Q: How does an antibody grip a surface where charged side chains sit among small hydrophobic patches? The target is the uncharacterized FAD-binding protein C1783.01 from Schizosaccharomyces pombe.

Its sequence is: YGIFAAPILDVRVLTNPGAVKRTYNLCLDISKYPLLEGKDWKIGGSFGIMPPNSDAEVLHLAHLLKIPQHELYVTKVLRTNGGRWPTIWGEDKPRCLYTSLYHIFKWCSDFISKPPTKSLIRLLAEHTLNPVEKSVLLALSDFRQDESYCRICTQSCVTLPDILEAFPSCHPPVDHLISALPQLMPRWYSISNDPSLANKRLEMAFTVQEYHSPNGQSRTGICTGFLEDLALAFLKARHDGSLANKKFTVPMFRGVQQNPFAK

The starting antibody Fv is: VH: EVQLVQSGAEVKKPGESLRISCKGSGYTFTEYYMHWVRQAPGQGLEWMGGISPNSGGTGYNQKFKGRVTISADKSISTAYLQWSSLKASDTAMYYCARSYDMGYEQSWFDPWGQGTLVTVSS VL: AIQLTQSPSSLSASVGDRVTITCSATQSLSYMHWYLQKPGQSPQLLIYLGSDRASGVPDRFSGSGSGTDFTLKISRVEAEDVGVYYCMQSLQYPWTFGQGTKVEIK

Computed backbone of the complex, before any changes:
Amino acid sequence: YGIFAAPILDVRVLTNPGAVKRTYNLCLDISKYPLLEGKDWKIGGSFGIMPPNSDAEVLHLAHLLKIPQHELYVTKVLRTNGGRWPTIWGEDKPRCLYTSLYHIFKWCSDFISKPPTKSLIRLLAEHTLNPVEKSVLLALSDFRQDESYCRICTQSCVTLPDILEAFPSCHPPVDHLISALPQLMPRWYSISNDPSLANKRLEMAFTVQEYHSPNGQSRTGICTGFLEDLALAFLKARHDGSLANKKFTVPMFRGVQQNPFAK
Amino acid sequence: EVQLVQSGAEVKKPGESLRISCKGSGYTFTEYYMHWVRQAPGQGLEWMGGISPNSGGTGYNQKFKGRVTISADKSISTAYLQWSSLKASDTAMYYCARSYDMGYEQSWFDPWGQGTLVTVSS
Amino acid sequence: AIQLTQSPSSLSASVGDRVTITCSATQSLSYMHWYLQKPGQSPQLLIYLGSDRASGVPDRFSGSGSGTDFTLKISRVEAEDVGVYYCMQSLQYPWTFGQGTKVEIK
């Protein structure tokens, strides 16, 4: 089944003064969620959220890859290779997809939440012109030892954009890159209320996951960062009196779905 | 007409206890955080700490931790700042301020109370 | 803790002058909040979220900036603008203020 765009009805800041971590409560309108008879929401049950990458991160990646901004949105035909490029949406059969690089980077590719795999780094090394830069990437991708990879990529929370910035002579083909990137996966949350059919509201709490980039900048997890951005925008719109003119939705699905794109 | 009304000026001796108050009106008291801000004579503003009136959760600037206690009584929409043993260095103007907590970086004080002057001298 | 440094510490202006106050942070911020404390009064919110004016604040007041450097401007200062101006950050506890900029009108 598809992903449901659940409207945000309310946001509460749960963070106590002086707290190190930020916590919020979201109230979602699930009144229009398609329910099957006898399959209702339960307190303590789970649901999935399908977090997109931020537009800022997508545009930044496109810049590093030297993709002109207008070409990012051009509709392209992509062939999935059943089971090889783990079909972007969990499909196991080859087909043609009509989509854009923007949509792929926004909704389908995980280039932020995890360090690049060694195989992705090897692809980058193969398309790096500067011999010094290439030798560093080859050392990071060396399957015979993990010391450099663990210290630099895993422990320092390095992302694909970080590598592209650090290695300016690296120009991978975009089609190869998309095939090598992992798929964005849903994040799972507990329902904190008892949503009856008459109530049709789902409440959840989340804590923002933070980490630091190699240059010391604070970063957030994809899903909790996405949710915080929505929460902040909702709160600002409510404060400004502009809430009626704006739509705030969370792409979600009930916890019985294994992969929302399998349909 | 959101208002924060503080208790009156206090003159105390070192070692004495004191509790000052801040009563909020014109809004739902439990939906916003309340903070205390200190201004020593001729000096700038210092955040002392705050409270969530709904949960009772508190946080303190390390400089004042253990020196003061922040509390609230939501049934009467009132927050408190309390010392068990005052020092002369506690002489200052003390403001309560409601935070417009809209999350990360989106928090500011509006409104402020009128201030409570606390003078601690022999 | 994030430290905020205002410049200048004090200034004297004539009615109609343009006044500029800066606030420098020890860490990068997205937003700065600004308060005015008129003589004998409590602080009052002037600018929030970097550039938004609080209710009742005249449009001669403007805020701008990002990163570590933020600016409050008064395009045409008036006699009622006397007082001490404070910047504040709410990125990280403890929340902190700048040391203040005293504005006097000749």

A: It has to cover nonpolar surface without stranding charges away from water or a partner. The structures and binding effects here, however believable, are computed rather than measured. Numbering is sequential along each chain; H: and L: mark the binder's heavy and light chains, and target residues have no prefix.

Q: What affinity change is expected with tyrosine in place of H:Asn54 and leucine in place of H:Met102?

A: A large predicted increase, and this becomes the parent sequence. The starting design has no reliable placement on the target. Now H:Leu102, in CDR-H3, rests against the helical residues Leu235, Lys236 and His239, while H:Tyr54, in CDR-H2, only grazes Arg12. A branched hydrocarbon plausibly suits that patch, though neither mutation is tested alone.

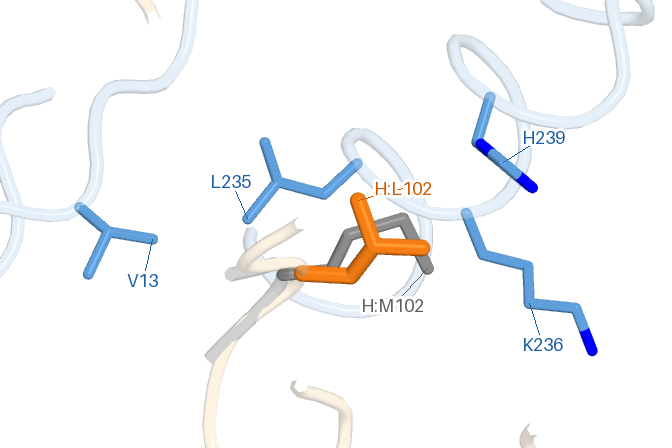
Leucine (orange) in place of H:Met102 (gray), with target Val13, Leu235, Lys236 and His239 (blue). In every panel, a dashed line is a polar contact in that particular model; some don't hold up in repeat predictions, and the text doesn't count them.

Q: If the parent sequence acquires asparagine in place of H:Tyr54 and glycine in place of H:Ser99, which way does binding move?

A: Downward, by prediction, so the parent sequence stays. The light touch on Arg12 disappears, H:Tyr33 stops resting on Thr15, and L:Asp52 comes near the similarly charged Asp240. H:99 makes no lasting contact either way, but glycine may loosen CDR-H3.

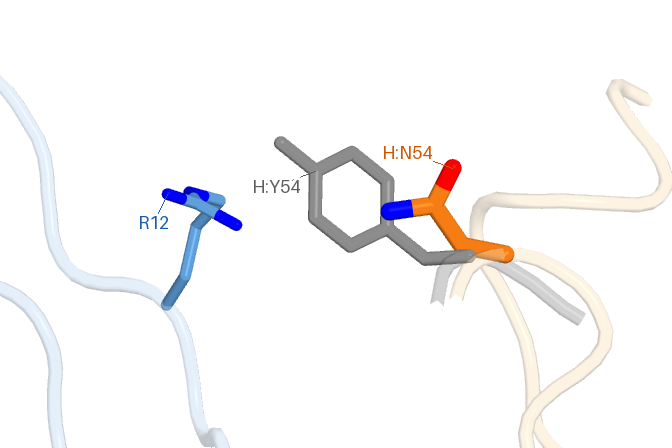
Asparagine in place of H:Tyr54, with target Arg12.

Q: Is asparagine in place of H:Tyr54, with tyrosine in place of H:Asp101, likely to hurt the interaction?

A: Yes, it is predicted to, and neither is kept. Where the aspartate only brushes Val13, H:Tyr101 lies against Val13 and Tyr24 and hydrogen-bonds to the latter. But the binder shifts: H:Glu31 gains a salt bridge to Arg238 and H:Ser55 a hydrogen bond to Asn16, while H:Tyr33 lets go of Val13 and Thr15, and H:Leu102 of His239. The gains apparently fail to repay the losses.

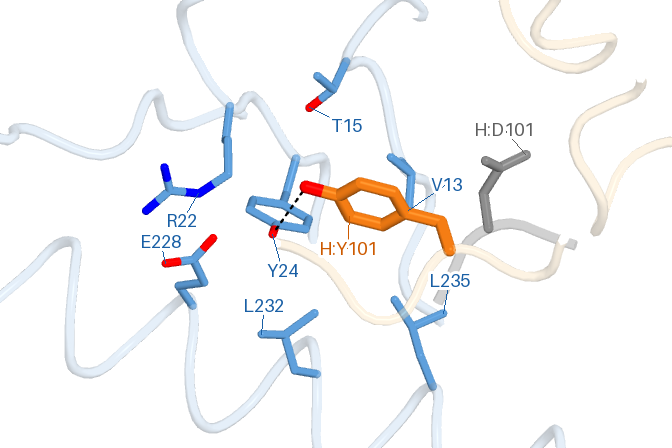
Tyrosine in place of H:Asp101, with target residues including Val13, Thr15 and Tyr24.

Q: What is expected of affinity with asparagine in place of H:Tyr54 and leucine in place of H:Asp101?

A: A large computed decrease, so the variant is dropped. The old residues skim Arg12 and Val13, but the new design has no dependable pose from which to read contacts.

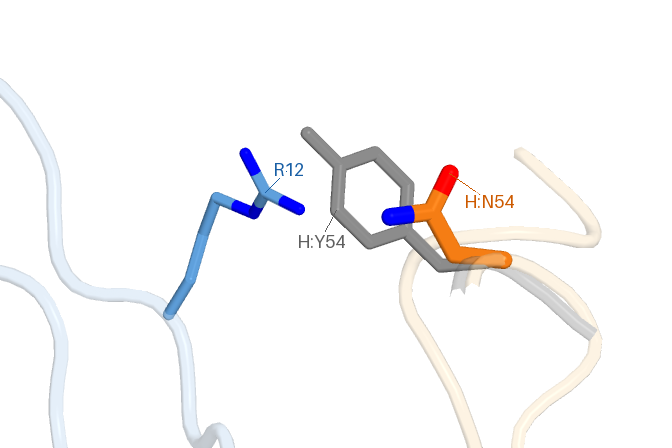
Asparagine in place of H:Tyr54, shown with target Arg12.

Q: Suppose asparagine in place of H:Tyr54 comes with methionine in place of H:Asp101. Where does binding go?

A: Sharply downward in the prediction, and the parent sequence stands. Again no convincing pose emerges. Tyrosine, leucine and methionine together suggest that H:101 dislikes larger, more hydrophobic side chains, although each comes with the H:54 mutation.

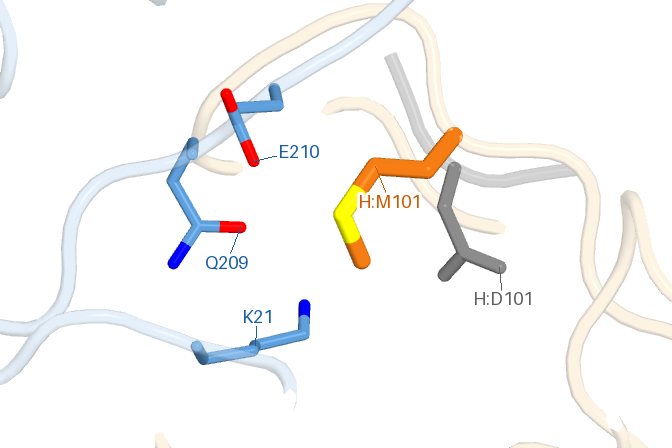
Methionine in place of H:Asp101, with the old binder laid onto the new pose and target Lys21, Gln209 and Glu210.

Q: Would asparagine in place of H:Tyr54 and tyrosine in place of L:Leu91 harm the interaction?

A: No, modelled binding stays about level, and the parent sequence is retained. The Arg12 touch goes, and L:91, in CDR-L3, has no stable contact before or after. Elsewhere H:His35 meets Pro17 and H:Gln106 meets Leu232. Unless L:Tyr91 compensates, H:Tyr54 seems dispensable, which points to its companion mutations in the preceding steps.

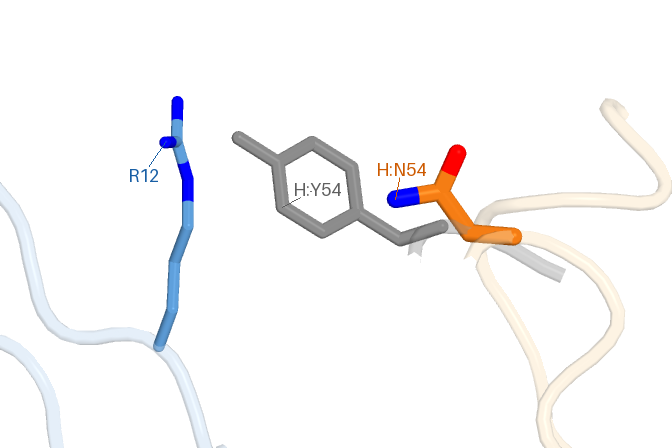
Target Arg12 and asparagine in place of H:Tyr54.

Q: What affinity change is expected from asparagine in place of H:Tyr54, arginine in place of H:Tyr104, asparagine in place of H:Ser107, arginine in place of L:Gln27 and tyrosine in place of L:Leu91?

A: A predicted increase, and all five enter the parent sequence. H:Arg104 preserves the tyrosine's packing against Arg22 and Leu232 and its backbone hydrogen bond to Tyr24, and adds a salt bridge to Glu228. That pairing may outweigh the nearby positive charge of Arg22, though this step cannot apportion credit.

L:Arg27 just reaches Ser218, L:Tyr91 brushes Arg22 and Glu210, and neither asparagine holds a contact. H:Asp101 settles against Val13, and H:Gln106 against Leu232, hydrogen-bonding to its backbone. Meanwhile H:Tyr33 loses its Val13 hydrogen bond and Thr15 packing, and L:Tyr48 its hydrogen bond to His239.

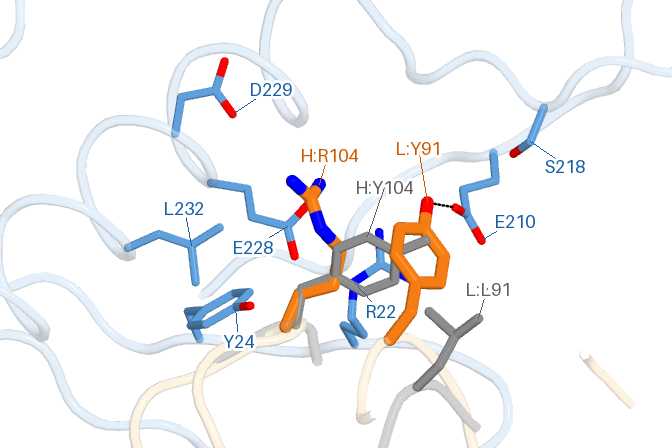
Arginine in place of H:Tyr104 and tyrosine in place of L:Leu91, with target residues including Arg22, Tyr24, Glu210, Glu228 and Leu232.

Q: With histidine in place of H:Tyr100 and tyrosine in place of L:Gln92, which direction would binding take?

A: Probably neither; the prediction is flat, and the pair is not adopted. Either ring at H:100 leans on His239. Unlike the glutamine, L:Tyr92 touches and hydrogen-bonds to Glu210, perhaps only repaying the cost of displacing water from that carboxylate.

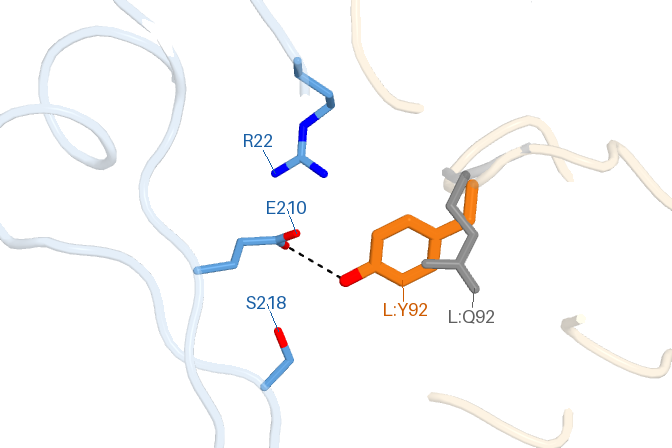
Tyrosine in place of L:Gln92, with target Arg22, Glu210 and Ser218.

Q: Is the interaction likely to suffer with threonine in place of H:Ser99, histidine in place of H:Tyr100 and glutamine in place of L:Arg27?

A: Yes, severely by prediction, so all are discarded. No trustworthy pose remains to compare with the earlier His239 and Ser218 contacts. Histidine seems tolerated in the previous step, so suspicion falls on branching at H:99 or the loss of the arginine.

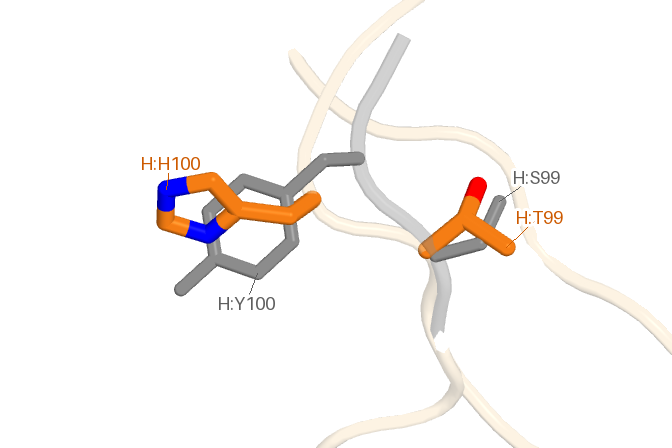
Histidine in place of H:Tyr100 and threonine in place of H:Ser99, with the old binder laid onto the new pose.

Q: If the parent sequence takes histidine in place of H:Tyr100, glutamine in place of L:Arg27 and histidine in place of L:Ser90, how does binding move?

A: Far downward, as modelled, and nothing carries forward. The binder again lacks a credible placement. L:Ser90 has no lasting target contact, so a ring there might disturb CDR-L3 from within, but this step also removes L:Arg27.

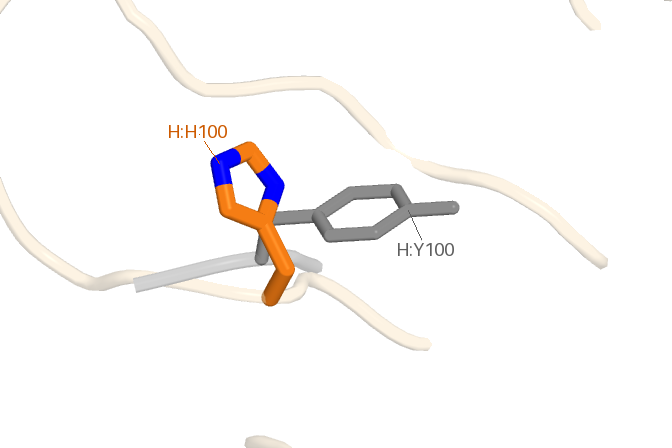
Histidine in place of H:Tyr100, with the old binder superimposed on the new pose.

Q: What is the expected affinity change for histidine in place of H:Tyr100, asparagine in place of H:Asp101 and phenylalanine in place of L:Ala54?

A: A slight predicted increase, making this the parent sequence. H:100 still meets His239, H:101 still meets Val13, and L:54, in CDR-L2, remains without a stable contact. The contacts leave the gain unexplained, though a neutral amide may sit more comfortably than a carboxylate beside valine.

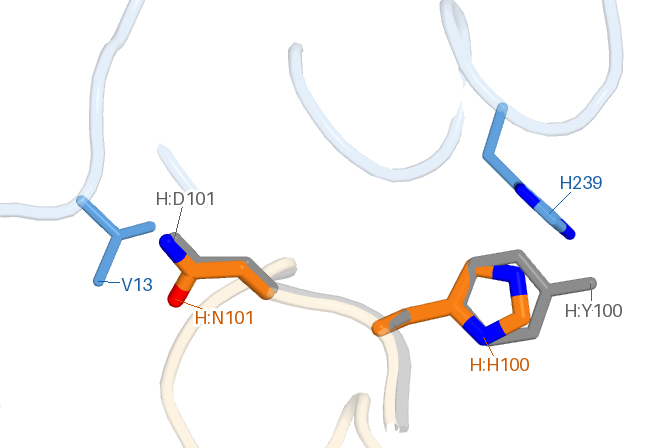
Asparagine in place of H:Asp101 and histidine in place of H:Tyr100, with target Val13 and His239.

Q: Would tyrosine in place of H:Gln62, alanine in place of L:Phe54 and threonine in place of L:Ser90 hurt?

A: No, computed binding is about the same, and the parent sequence stays. None of these positions, including H:62 in the framework, engages the target steadily before or after. L:90 appears to accept a small side chain resembling serine.

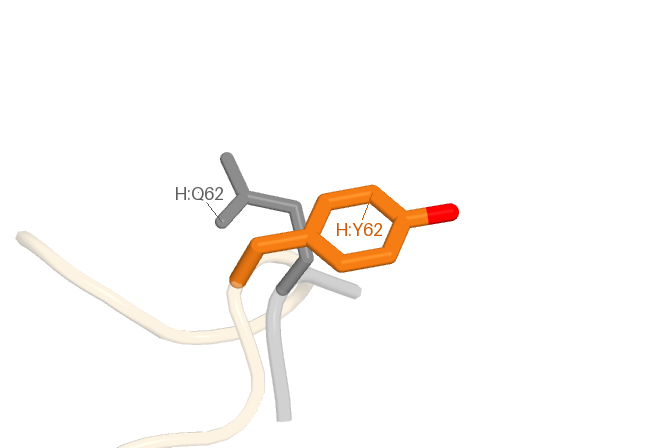
Tyrosine in place of H:Gln62, with no target residue close enough to draw.

Q: How is affinity expected to respond to tyrosine in place of H:Gln62, lysine in place of L:Ser30 and alanine in place of L:Phe54?

A: With no predicted change to speak of, so these are left out. The lysine in CDR-L1, like the serine, finds no regular partner on the target, and neither do the other two positions.

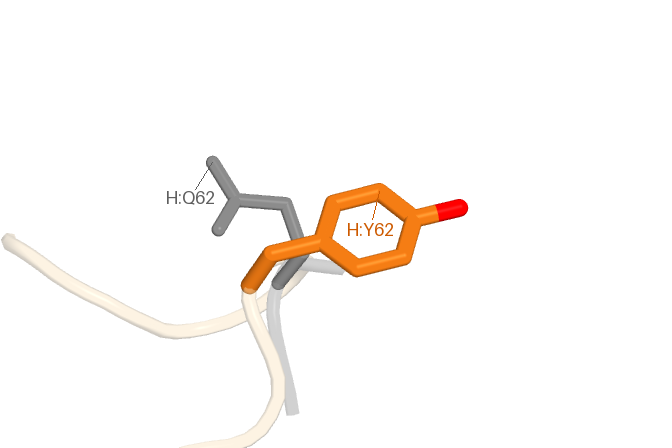
Tyrosine in place of H:Gln62, without any target residue in range.

Q: Given tyrosine in place of H:Gln62, alanine in place of H:Ser99 and alanine in place of L:Phe54, where would binding head?

A: Probably nowhere, by prediction, and the parent sequence holds. The mutated positions make no persistent contacts. Elsewhere H:His35 meets Pro17, H:Gly59 loses its backbone hydrogen bond to that proline, H:Asn101 loses its Val13 packing, and L:Asp52 nears Asp240. These level results suggest that neither the hydroxyl of H:Ser99 nor the ring of L:Phe54 is essential.

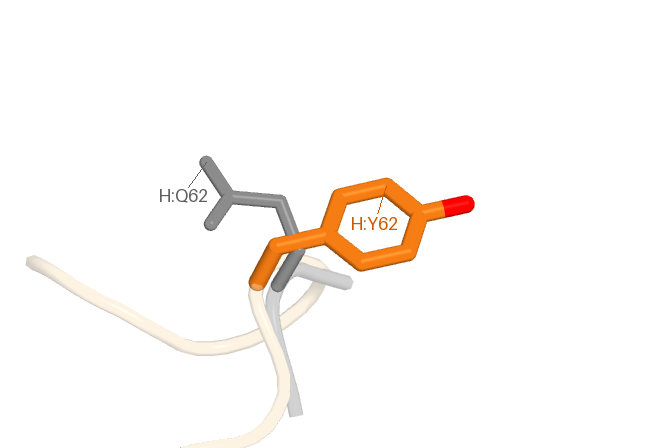
Tyrosine in place of H:Gln62, with the target too distant to draw.

Q: Are glutamine in place of L:Arg27, phenylalanine in place of L:Leu49 and alanine in place of L:Phe54 likely to hurt the interaction?

A: Yes, predicted binding weakens, and they are not kept. L:27 still grazes Ser218, L:49 still lies against Lys236, and L:54 stays unengaged, so the contacts give no explanation. Every variant that gives up L:Arg27 fares worse, but always alongside other mutations.

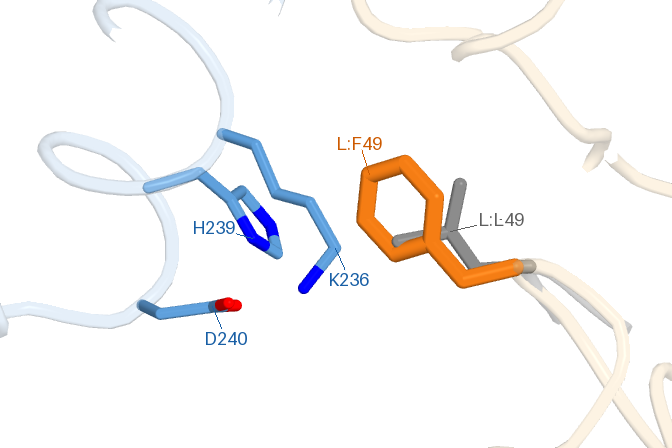
Phenylalanine in place of L:Leu49, with target Lys236, His239 and Asp240.

Q: Which design comes out best overall?

A: The current parent sequence, which has a confidently modelled interface and far better predicted binding than the start. It carries H:His100, H:Asn101, H:Leu102, H:Arg104, H:Asn107, L:Arg27, L:Phe54 and L:Tyr91.

Its sequence is: VH: EVQLVQSGAEVKKPGESLRISCKGSGYTFTEYYMHWVRQAPGQGLEWMGGISPNSGGTGYNQKFKGRVTISADKSISTAYLQWSSLKASDTAMYYCARSHNLGREQNWFDPWGQGTLVTVSS VL: AIQLTQSPSSLSASVGDRVTITCSATRSLSYMHWYLQKPGQSPQLLIYLGSDRFSGVPDRFSGSGSGTDFTLKISRVEAEDVGVYYCMQSYQYPWTFGQGTKVEIK

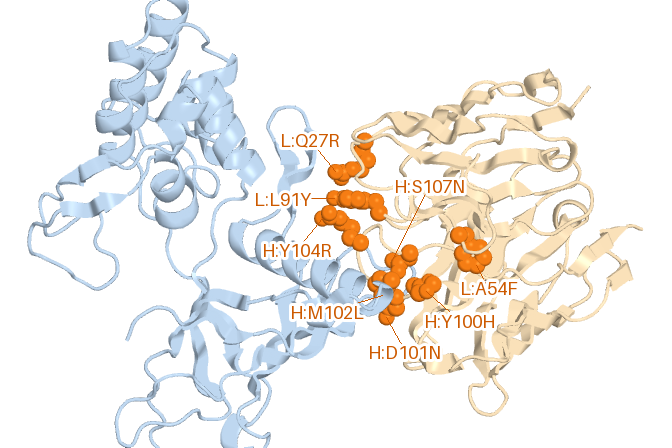
The final complex, with the target pale blue, the binder pale orange and side chains that differ from the start as orange spheres.

Q: What does this target want from a binder?

A: The predictions favor an interface carried by CDR-H3: a ring at H:100 against His239, a small polar residue at H:101 beside Val13, leucine at H:102 against Leu235 and His239, and arginine at H:104, lying along Leu232 and pairing with Glu228. H:Gln106, H:Trp108 and L:Leu49 add contacts with Leu232, His239 and Lys236 respectively, while H:Tyr33, the H:Gly59 backbone and L:Tyr93 hold the loop from Thr15 to Gly18.

With the caution that mutations always come in groups, the predictions also favor keeping L:Arg27, serine or alanine at H:99, and serine or threonine at L:90. They argue against phenylalanine at L:49 and, more consistently, bulky hydrophobic side chains at H:101.